User: The target is an Lrp/AsnC family transcriptional regulator from Aquamicrobium sp.: QATALAQAVGASPASCWRRIKLLESRGVLGKTVRLVDPEKVNKGITVICQIKMKSHDHEARTKFEEFINNSTNAIECYSISGEWDYLIIFILENINEFHDFLMNNILQHKSVYNSSSHFALKRVKYSTSIPV

The starting binder is a nanobody: QVQLVESGGGLVQAGGSLRLSCGASGTSDPLYSMGWYRQASGKQRELVASITIDGRTNYADSVKGRFTISRDNAKNTVYLQMNSLKPEDTAVYYCKAVERTGGTMDGYWGQGTQVTVSS

In silico complex, binder last:
Amino acid sequence: QATALAQAVGASPASCWRRIKLLESRGVLGKTVRLVDPEKVNKGITVICQIKMKSHDHEARTKFEEFINNSTNAIECYSISGEWDYLIIFILENINEFHDFLMNNILQHKSVYNSSSHFALKRVKYSTSIPV
Amino acid sequence: QVQLVESGGGLVQAGGSLRLSCGASGTSDPLYSMGWYRQASGKQRELVASITIDGRTNYADSVKGRFTISRDNAKNTVYLQMNSLKPEDTAVYYCKAVERTGGTMDGYWGQGTQVTVSS
């Protein structure tokens, strides 16, 4: 990895290794992970789900966020501004699985008023790079 | 926009029966799913039963064997037959519908109907 990076940026492998270790020690770089193709693990749909909360107090938000953090099919969740309170990215096998989770878990939650969901048709771009 | 109107709630003695109805207007196509939630005072809202357009049902464990959900797709109406009612079934019952339009899935709520089961 350091050798390939060194070639790409025109630096020595040893210099790249020292720079990587410095960034890790300062907490700038996190752990290395491998990316998984969802289709090859039978996760064939992506759902973009927006949530409107019935109550916005601190306890309600904390309990809802804890529920989402414990939901294995939710891979991203943002508290957002505007009409909706949260945006959640789900990766699931199929539409019926999402519908059942919606009915049994999301809409049953005390603090949730309603949801609006969109099924992603194509992932046009996905990047873990941060432009610096 | 889909609108839902519940009917059939009321007061009943334990062991009795009620039938709830919920009609949907504002769409000519059958809804993807319809169902019932309930919320007792001071409790979390709970899914009671749901039914999809193709007839797949789901029930809360607390009502299995006592409640039956059905739908009439031509009328966009869902029914909940509630038998062997218990005081624990006392709640406001809300109709819920899910509309699927192309690549979206949107929910609608009714205003609720009170069911009270006296001992």
């Amino acid at each position: 990895q350091a050798t390939a990076l060194a070639q790409a940026v025109g630096a020595s492998p040893a210099s790249c290794w020292r720079r990587i270790k410095l960034l890790e020690s300062r907490g700038v770089l996190g752990k290395t992970v491998r990316l998984v193709d969802p289709e090859k693990v039978n996760k064939g749909i992506t759902v973009i789900c927006q949530i409107k909360m019935k109550s916005h107090d601190h306890e309600a938000r904390t309990k809802f966020e804890e529920f989402i953090n414990n939901s294995t099919n939710a891979i991203e969740c943002y508290s957002i501004s505007g009409e909706w309170d949260y945006l959640i990215i789900f990766i699931l096998e199929n539409i019926n699985e999402f519908h059942d989770f919606l009915m049994n878990n999301i809409l049953q939650h005390k603090s949730v008023y309603n949801s609006s969901s969109h099924f992603a048709l194509k992932r046009v771009k996905y990047s873990t790079s941060i432009p610096v | 926009q889909v609108q839902l109107v519940e009917s059939g709630g009321g007061l009943v003695q334990a062991g009795g029966s009620l039938r709830l109805s919920c009609g949907a207007s504002g769409t000519s196509d059958p809804l993807y799913s319809m169902g019932w939630y309930r919320q007792a005072s001071g409790k979390q809202r709970e899914l009671v039963a749901s039914i999809t357009i193709d007839g797949r049902t789901n029930y809360a464990d607390s009502v299995k064997g006592r409640f039956t959900i059905s739908r009439d797709n031509a009328k966009n109406t869902v029914y909940l037959q509630m038998n062997s009612l218990k005081p624990e079934d006392t709640a406001v019952y809300y109709c819920k519908a899910v509309e699927r339009t192309g690549g979206t899935m949107d929910g609608y709520w009714g205003q609720g109907t009170q069911v009270t089961v006296s001992s």

Where does it sit?

Reply: It covers a helical stretch of the target, I95 to N104, the following loop, and the strand from Y113 to F119. CDR1 and CDR2 face the helix, framework residues meet the helix and loop, and CDR3 runs along the strand. Numbering is sequential along each chain, with no antibody scheme. Every structure and effect on binding described here is computed rather than measured.

User: What does the binder replacement S50→W do?

Reply: S50, in CDR2, only grazes target M103. Predicted affinity is far higher with tryptophan, so this mutant becomes the parent, the design that further replacements build on. W50 lies against target H99, D100 and M103 and hydrogen-bonds to N104, while binder L47 loses contact with M103. The indole probably fills space over the helix that serine leaves empty.

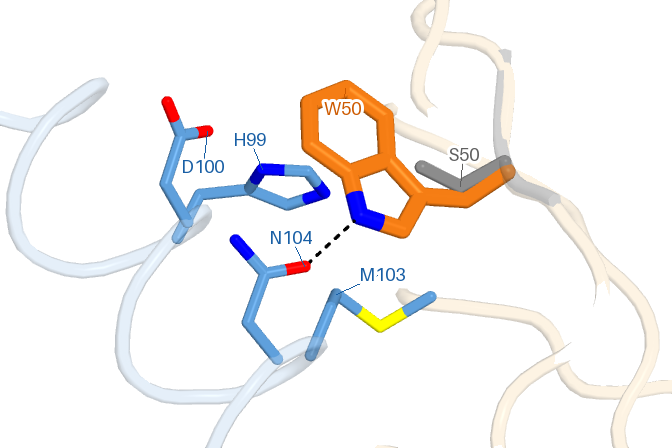
S50→W beside target H99, D100, M103 and N104, with the old side chain gray, the new one orange and target residues blue. Throughout, dashed lines are the polar contacts of just the one model drawn; the description keeps to bonds found in a majority of the models.

User: And Y32→N/S33→L/G103→L/T104→L?

Reply: In CDR1, Y32 and S33 touch target H99 and hydrogen-bond to N96 and H99, respectively. In CDR3, G103 pairs backbones with target F119, and T104 touches target H118. The mutant ranks far worse. N32 bonds to target H99 instead of N96, L33 loses its hydrogen bond but reaches target M103, and L103 adds target L121. Disturbed CDR1 bonding may outweigh the extra packing, though no replacement is isolated.

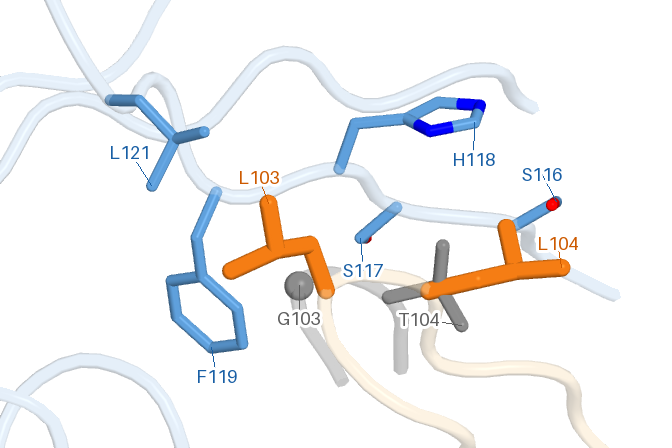
G103→L/T104→L with target S116 to F119 and L121.

User: What about M105→T?

Reply: Binder M105 rests against target F98 and F119 and pairs backbones with S117. Threonine is predicted to impair binding. It loses these contacts and merely brushes target W84 and N114 to S116. A short, polar side chain seems unable to anchor CDR3 at the two aromatic rings.

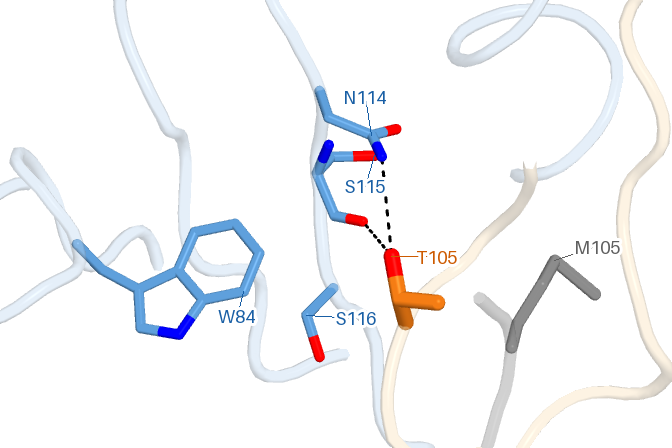
M105→T near target W84 and N114 to S116, with the old binder laid onto the new pose.

User: How does S33→P fare?

Reply: S33 touches and hydrogen-bonds to target H99. With proline, predicted affinity is far lower. No reliable pose emerges, so the contacts cannot explain it, but proline lacks the hydroxyl and may distort the CDR1 backbone.

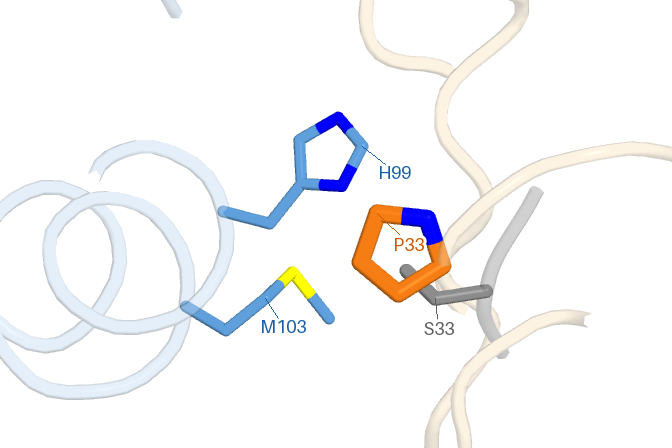
S33→P with target H99 and M103.

User: And Y32→H/M105→T?

Reply: Y32 bonds to target N96 and leans on H99, while binder M105 meets target F98, S117 and F119. This pair ranks far worse than the parent. H32 keeps the H99 contact without the N96 bond, and T105 again loses its anchorage. Since threonine alone costs less, losing the tyrosine probably adds to the damage.

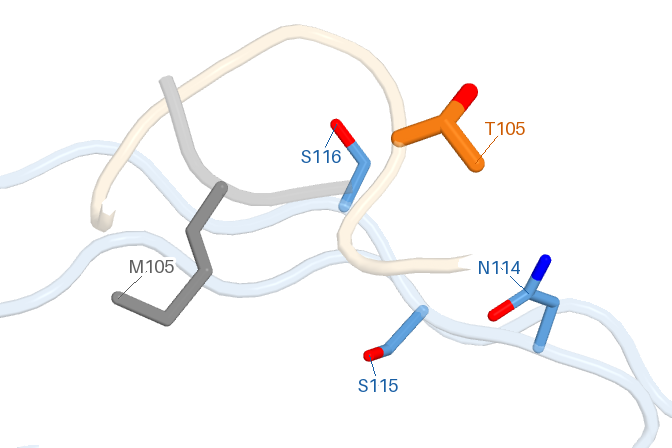
M105→T near target N114 to S116, with the old binder superimposed on the new pose.

User: What happens with S33→N/T104→N?

Reply: These residues touch target H99 and H118, respectively. The asparagines are predicted to impair binding severely, and there is no trustworthy pose to interpret. Asparagine may fit poorly in the serine's place, but either replacement could be responsible.

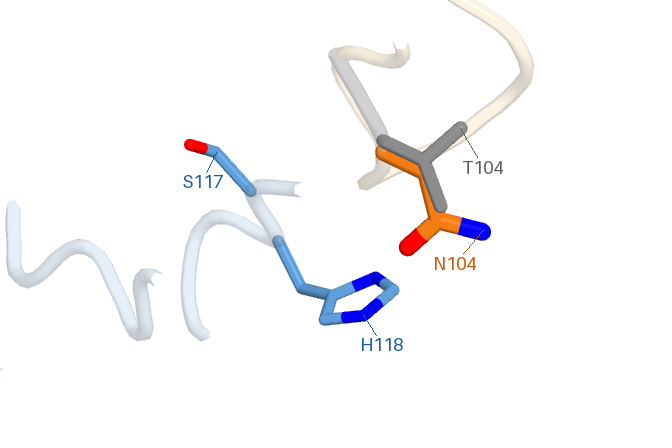
T104→N with target S117 and H118.

User: And S33→G?

Reply: This removes the side chain that bonds to target H99. Predicted affinity is lower. Glycine hardly reaches the histidine, suggesting that small size is not enough here and the hydroxyl contributes.

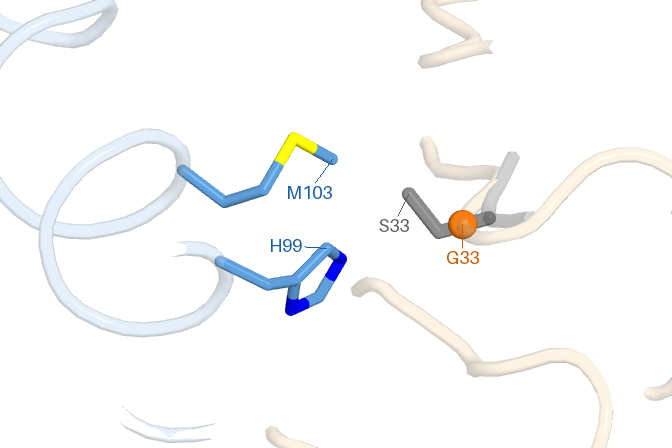
S33→G with target H99 and M103.

User: What does D106→N do?

Reply: D106, in CDR3, hydrogen-bonds to target S116. The mutant ranks about the same, and the parent stays. Asparagine makes the same bond, so the negative charge appears unnecessary.

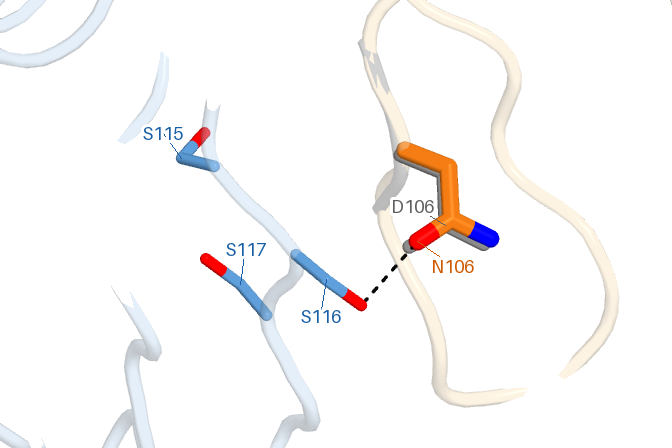
D106→N with target S115, S116 and S117.

User: How about G103→A/G107→S?

Reply: Both CDR3 glycines bond through their backbones, G103 to target F119 and G107 to target N114 and S115. The pair is predicted to improve binding and is carried forward. A103 keeps its bond and touches target L121. S107 adds a side-chain bond to target N114 but loses the S115 pairing. Either new contact could help, as could a less flexible loop.

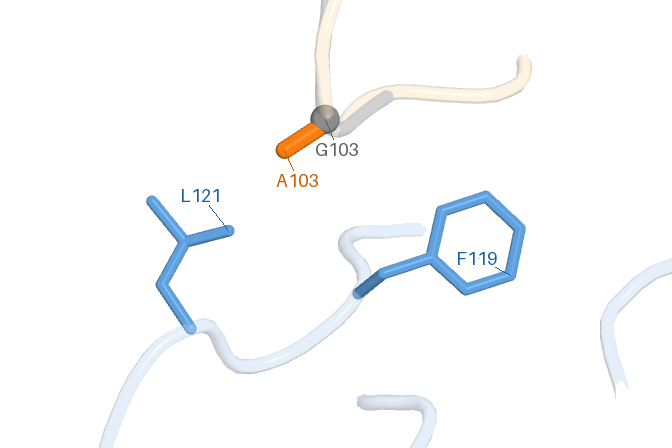
G103→A with target F119 and L121.

User: And W50→F/T52→A/R100→S/D106→A?

Reply: W50 covers the target helix and bonds to its N104, and D106 bonds to target S116. Binder T52 skims target H99, and binder R100 skims target I95 and F119. The mutant ranks worse. F50 retains target H99 and M103 but loses D100 and N104, and binder N58 also loses its N104 bond. A106 cannot replace the S116 bond, and A52 and S100 make no lasting contact. The missing hydrogen bonds are a plausible shared cause.

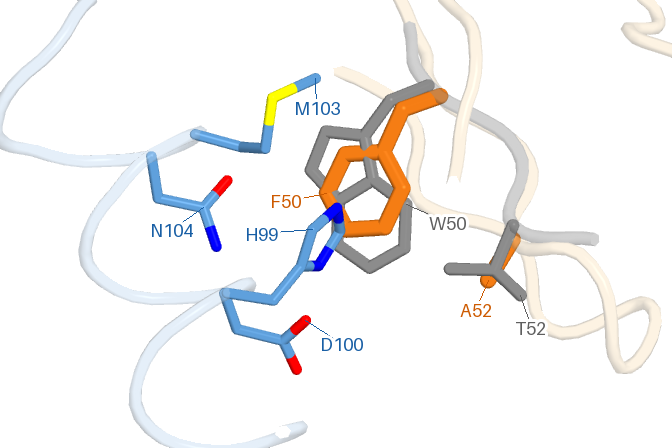
W50→F/T52→A with target H99, D100, M103 and N104.

User: What about S28→T/V98→L/R100→L/M105→L?

Reply: S28 has no stable target contact. V98 lightly touches target L102 and M103, R100 skims target I95 and F119, and M105 sits against target F98 and F119. Predicted affinity is higher, making this the new parent. L98 now packs against target L102 and M103, and L100 against F119. L105 preserves methionine's contacts, and T28 stays off the interface. Fuller hydrophobic coverage probably explains the gain, though no single replacement can be credited.

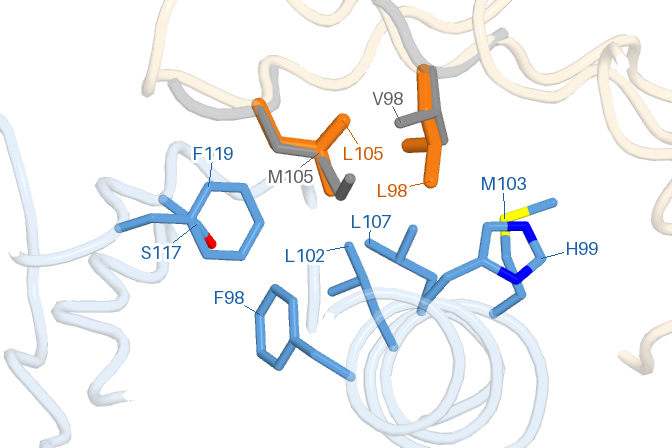
V98→L/M105→L with target F98, L102, M103, S117 and F119.

User: How does R56→K/K96→Y fare?

Reply: R56, in CDR2, touches target N96 and forms a salt bridge with D100. K96, in CDR3, lies along target M103 and L107 and bonds to N114. The mutant ranks far worse. K56 keeps the salt bridge but loses target N96, while Y96 keeps the packing without the bond. The ring may be too bulky, or arginine's extra contact may matter.

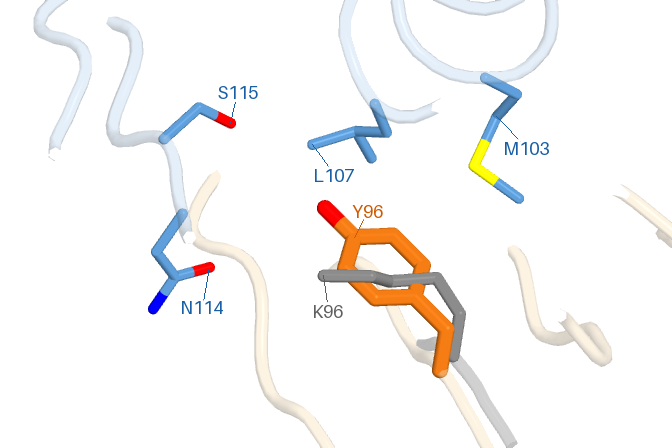
K96→Y with target M103, L107, N114 and S115.

User: And R56→D/L98→Y?

Reply: R56 pairs with target D100, and binder L98 contacts target L102 and M103. Predicted affinity is far lower. D56 has no steady contact, although Y98 touches more of the target and bonds to its S115. Swapping a salt bridge for like charges probably hurts, and tyrosine may also crowd the site.

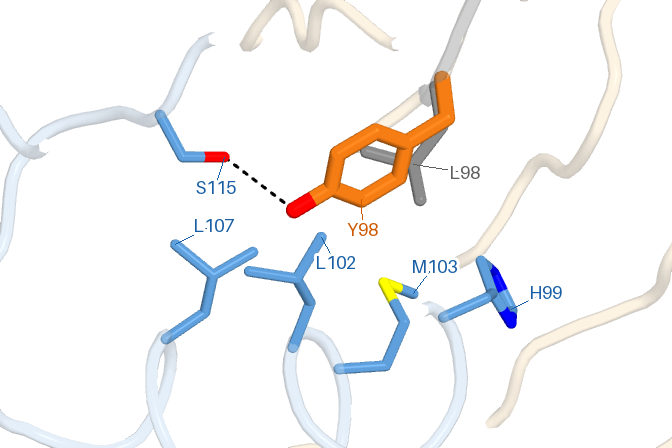
L98→Y with target H99, L102, M103, L107 and S115.

User: What happens with R56→W/T104→P/L105→F/D106→S?

Reply: On the target, R56 engages N96 and D100, T104 engages H118, L105 meets F98, S117 and F119, and D106 bonds to S116. The combination is predicted to impair binding greatly. The pose is too uncertain to read, but tryptophan cannot form the salt bridge, and proline could disrupt CDR3's pairing with the strand.

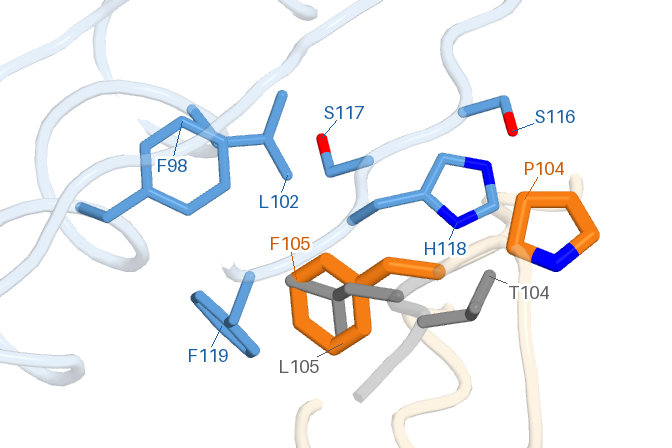
T104→P/L105→F with target F98, L102 and S116 to F119.

User: And K96→F/L105→F?

Reply: K96 contacts target M103, L107 and N114, and L105 rests on target F98 and F119. This mutant ranks worse. F96 loses the N114 bond, F105 additionally reaches target I95 and H99, and binder S107 rearranges its bonds to the strand. One or both rings may push CDR3 out of its preferred position.

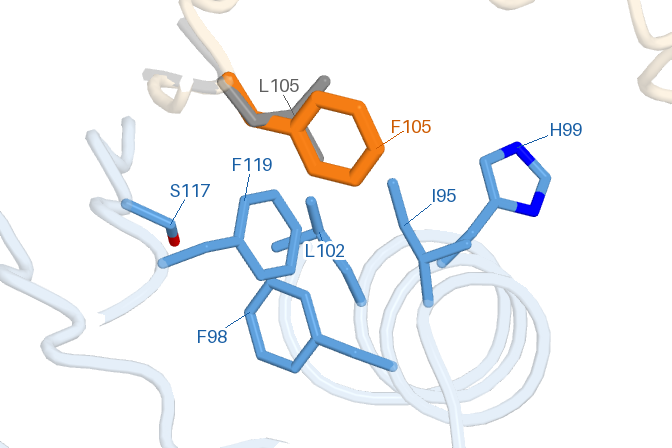
L105→F with target I95, F98, H99, L102, S117 and F119.

User: What does A103→L do?

Reply: Binder A103 pairs backbones with target F119 and touches L121. Predicted affinity is essentially unchanged, so alanine stays. Leucine keeps both contacts and adds packing against F119, suggesting that there is room here but little reward for filling it.

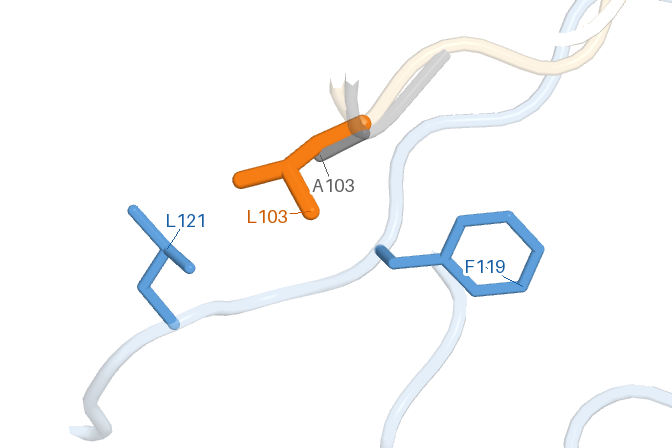
A103→L with target F119 and L121.

User: How about K96→M?

Reply: The lysine lies against target M103 and L107 and bonds to N114. Methionine ranks about level, and the parent is retained. It keeps the packing and drops the bond, which therefore looks dispensable. A slender, flexible chain may be what matters, consistent with the poorer mutants carrying rings here.

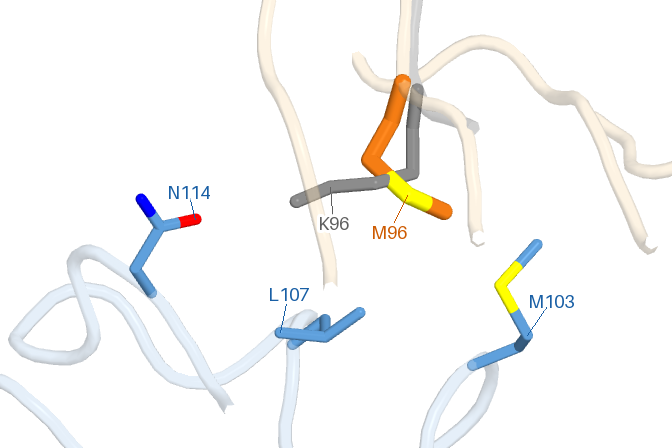
K96→M with target M103, L107 and N114.

User: And L105→Y?

Reply: L105 fits against target F98 and F119 and pairs backbones with S117. With tyrosine, predicted affinity is far lower. Y105 keeps those contacts and reaches target I95 and H99, but binder Y32 loses I95 and binder T52 loses H99. The larger ring probably displaces its neighbors and may bury its hydroxyl unfavorably.

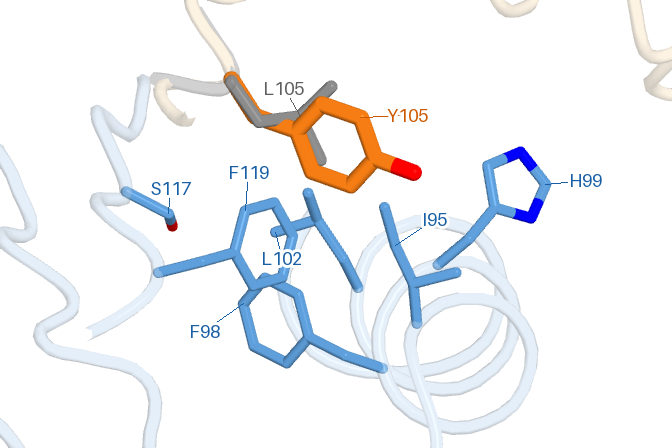
L105→Y with target I95, F98, H99, L102, S117 and F119.

User: Which design is best overall?

Reply: The parent carrying S28→T/S50→W/V98→L/R100→L/G103→A/M105→L/G107→S ranks far better than the start, and its interface is predicted with confidence.

Its sequence is: QVQLVESGGGLVQAGGSLRLSCGASGTTDPLYSMGWYRQASGKQRELVAWITIDGRTNYADSVKGRFTISRDNAKNTVYLQMNSLKPEDTAVYYCKALELTGATLDSYWGQGTQVTVSS

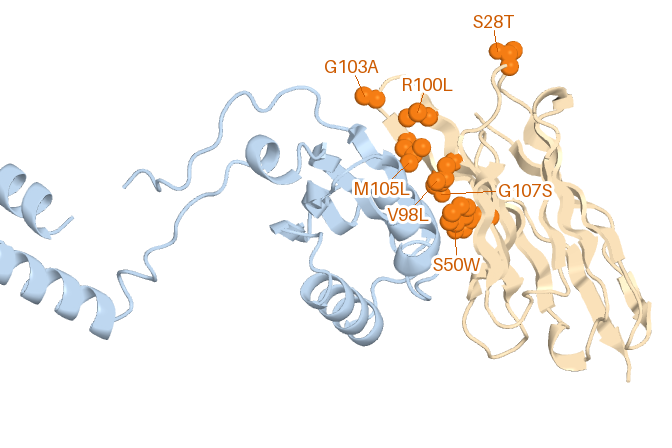
The final complex, with the target pale blue, the binder pale orange and side chains that differ from the start as orange spheres.

User: What does this target want from a binder?

Reply: Over the target helix, the predictions favor tryptophan at binder position 50, the one replacement that gives a large gain alone. They also favor keeping binder Y32 and S33 for hydrogen bonds to target N96 and H99, and probably R56 opposite target D100. Framework Y37, R45 and L47 hold the helix end and loop, though their contributions are untested.

Along the strand, they favor a CDR3 that pairs backbones with target S115, S117 and F119, with leucine or methionine at binder 105 against target F98 and F119. Binder L98, L100, A103 and S107 are supported as parts of combinations. Binder position 96 accepts lysine or methionine, 103 alanine or leucine, and 106 aspartate or asparagine.

The predictions disfavor glycine or proline at binder 33 and threonine or tyrosine at 105. Combined replacements also cast doubt on an acid at 56, rings at 96 and phenylalanine at 105. In CDR3, they favor medium-sized hydrophobic side chains over larger rings, even when the rings touch more of the target.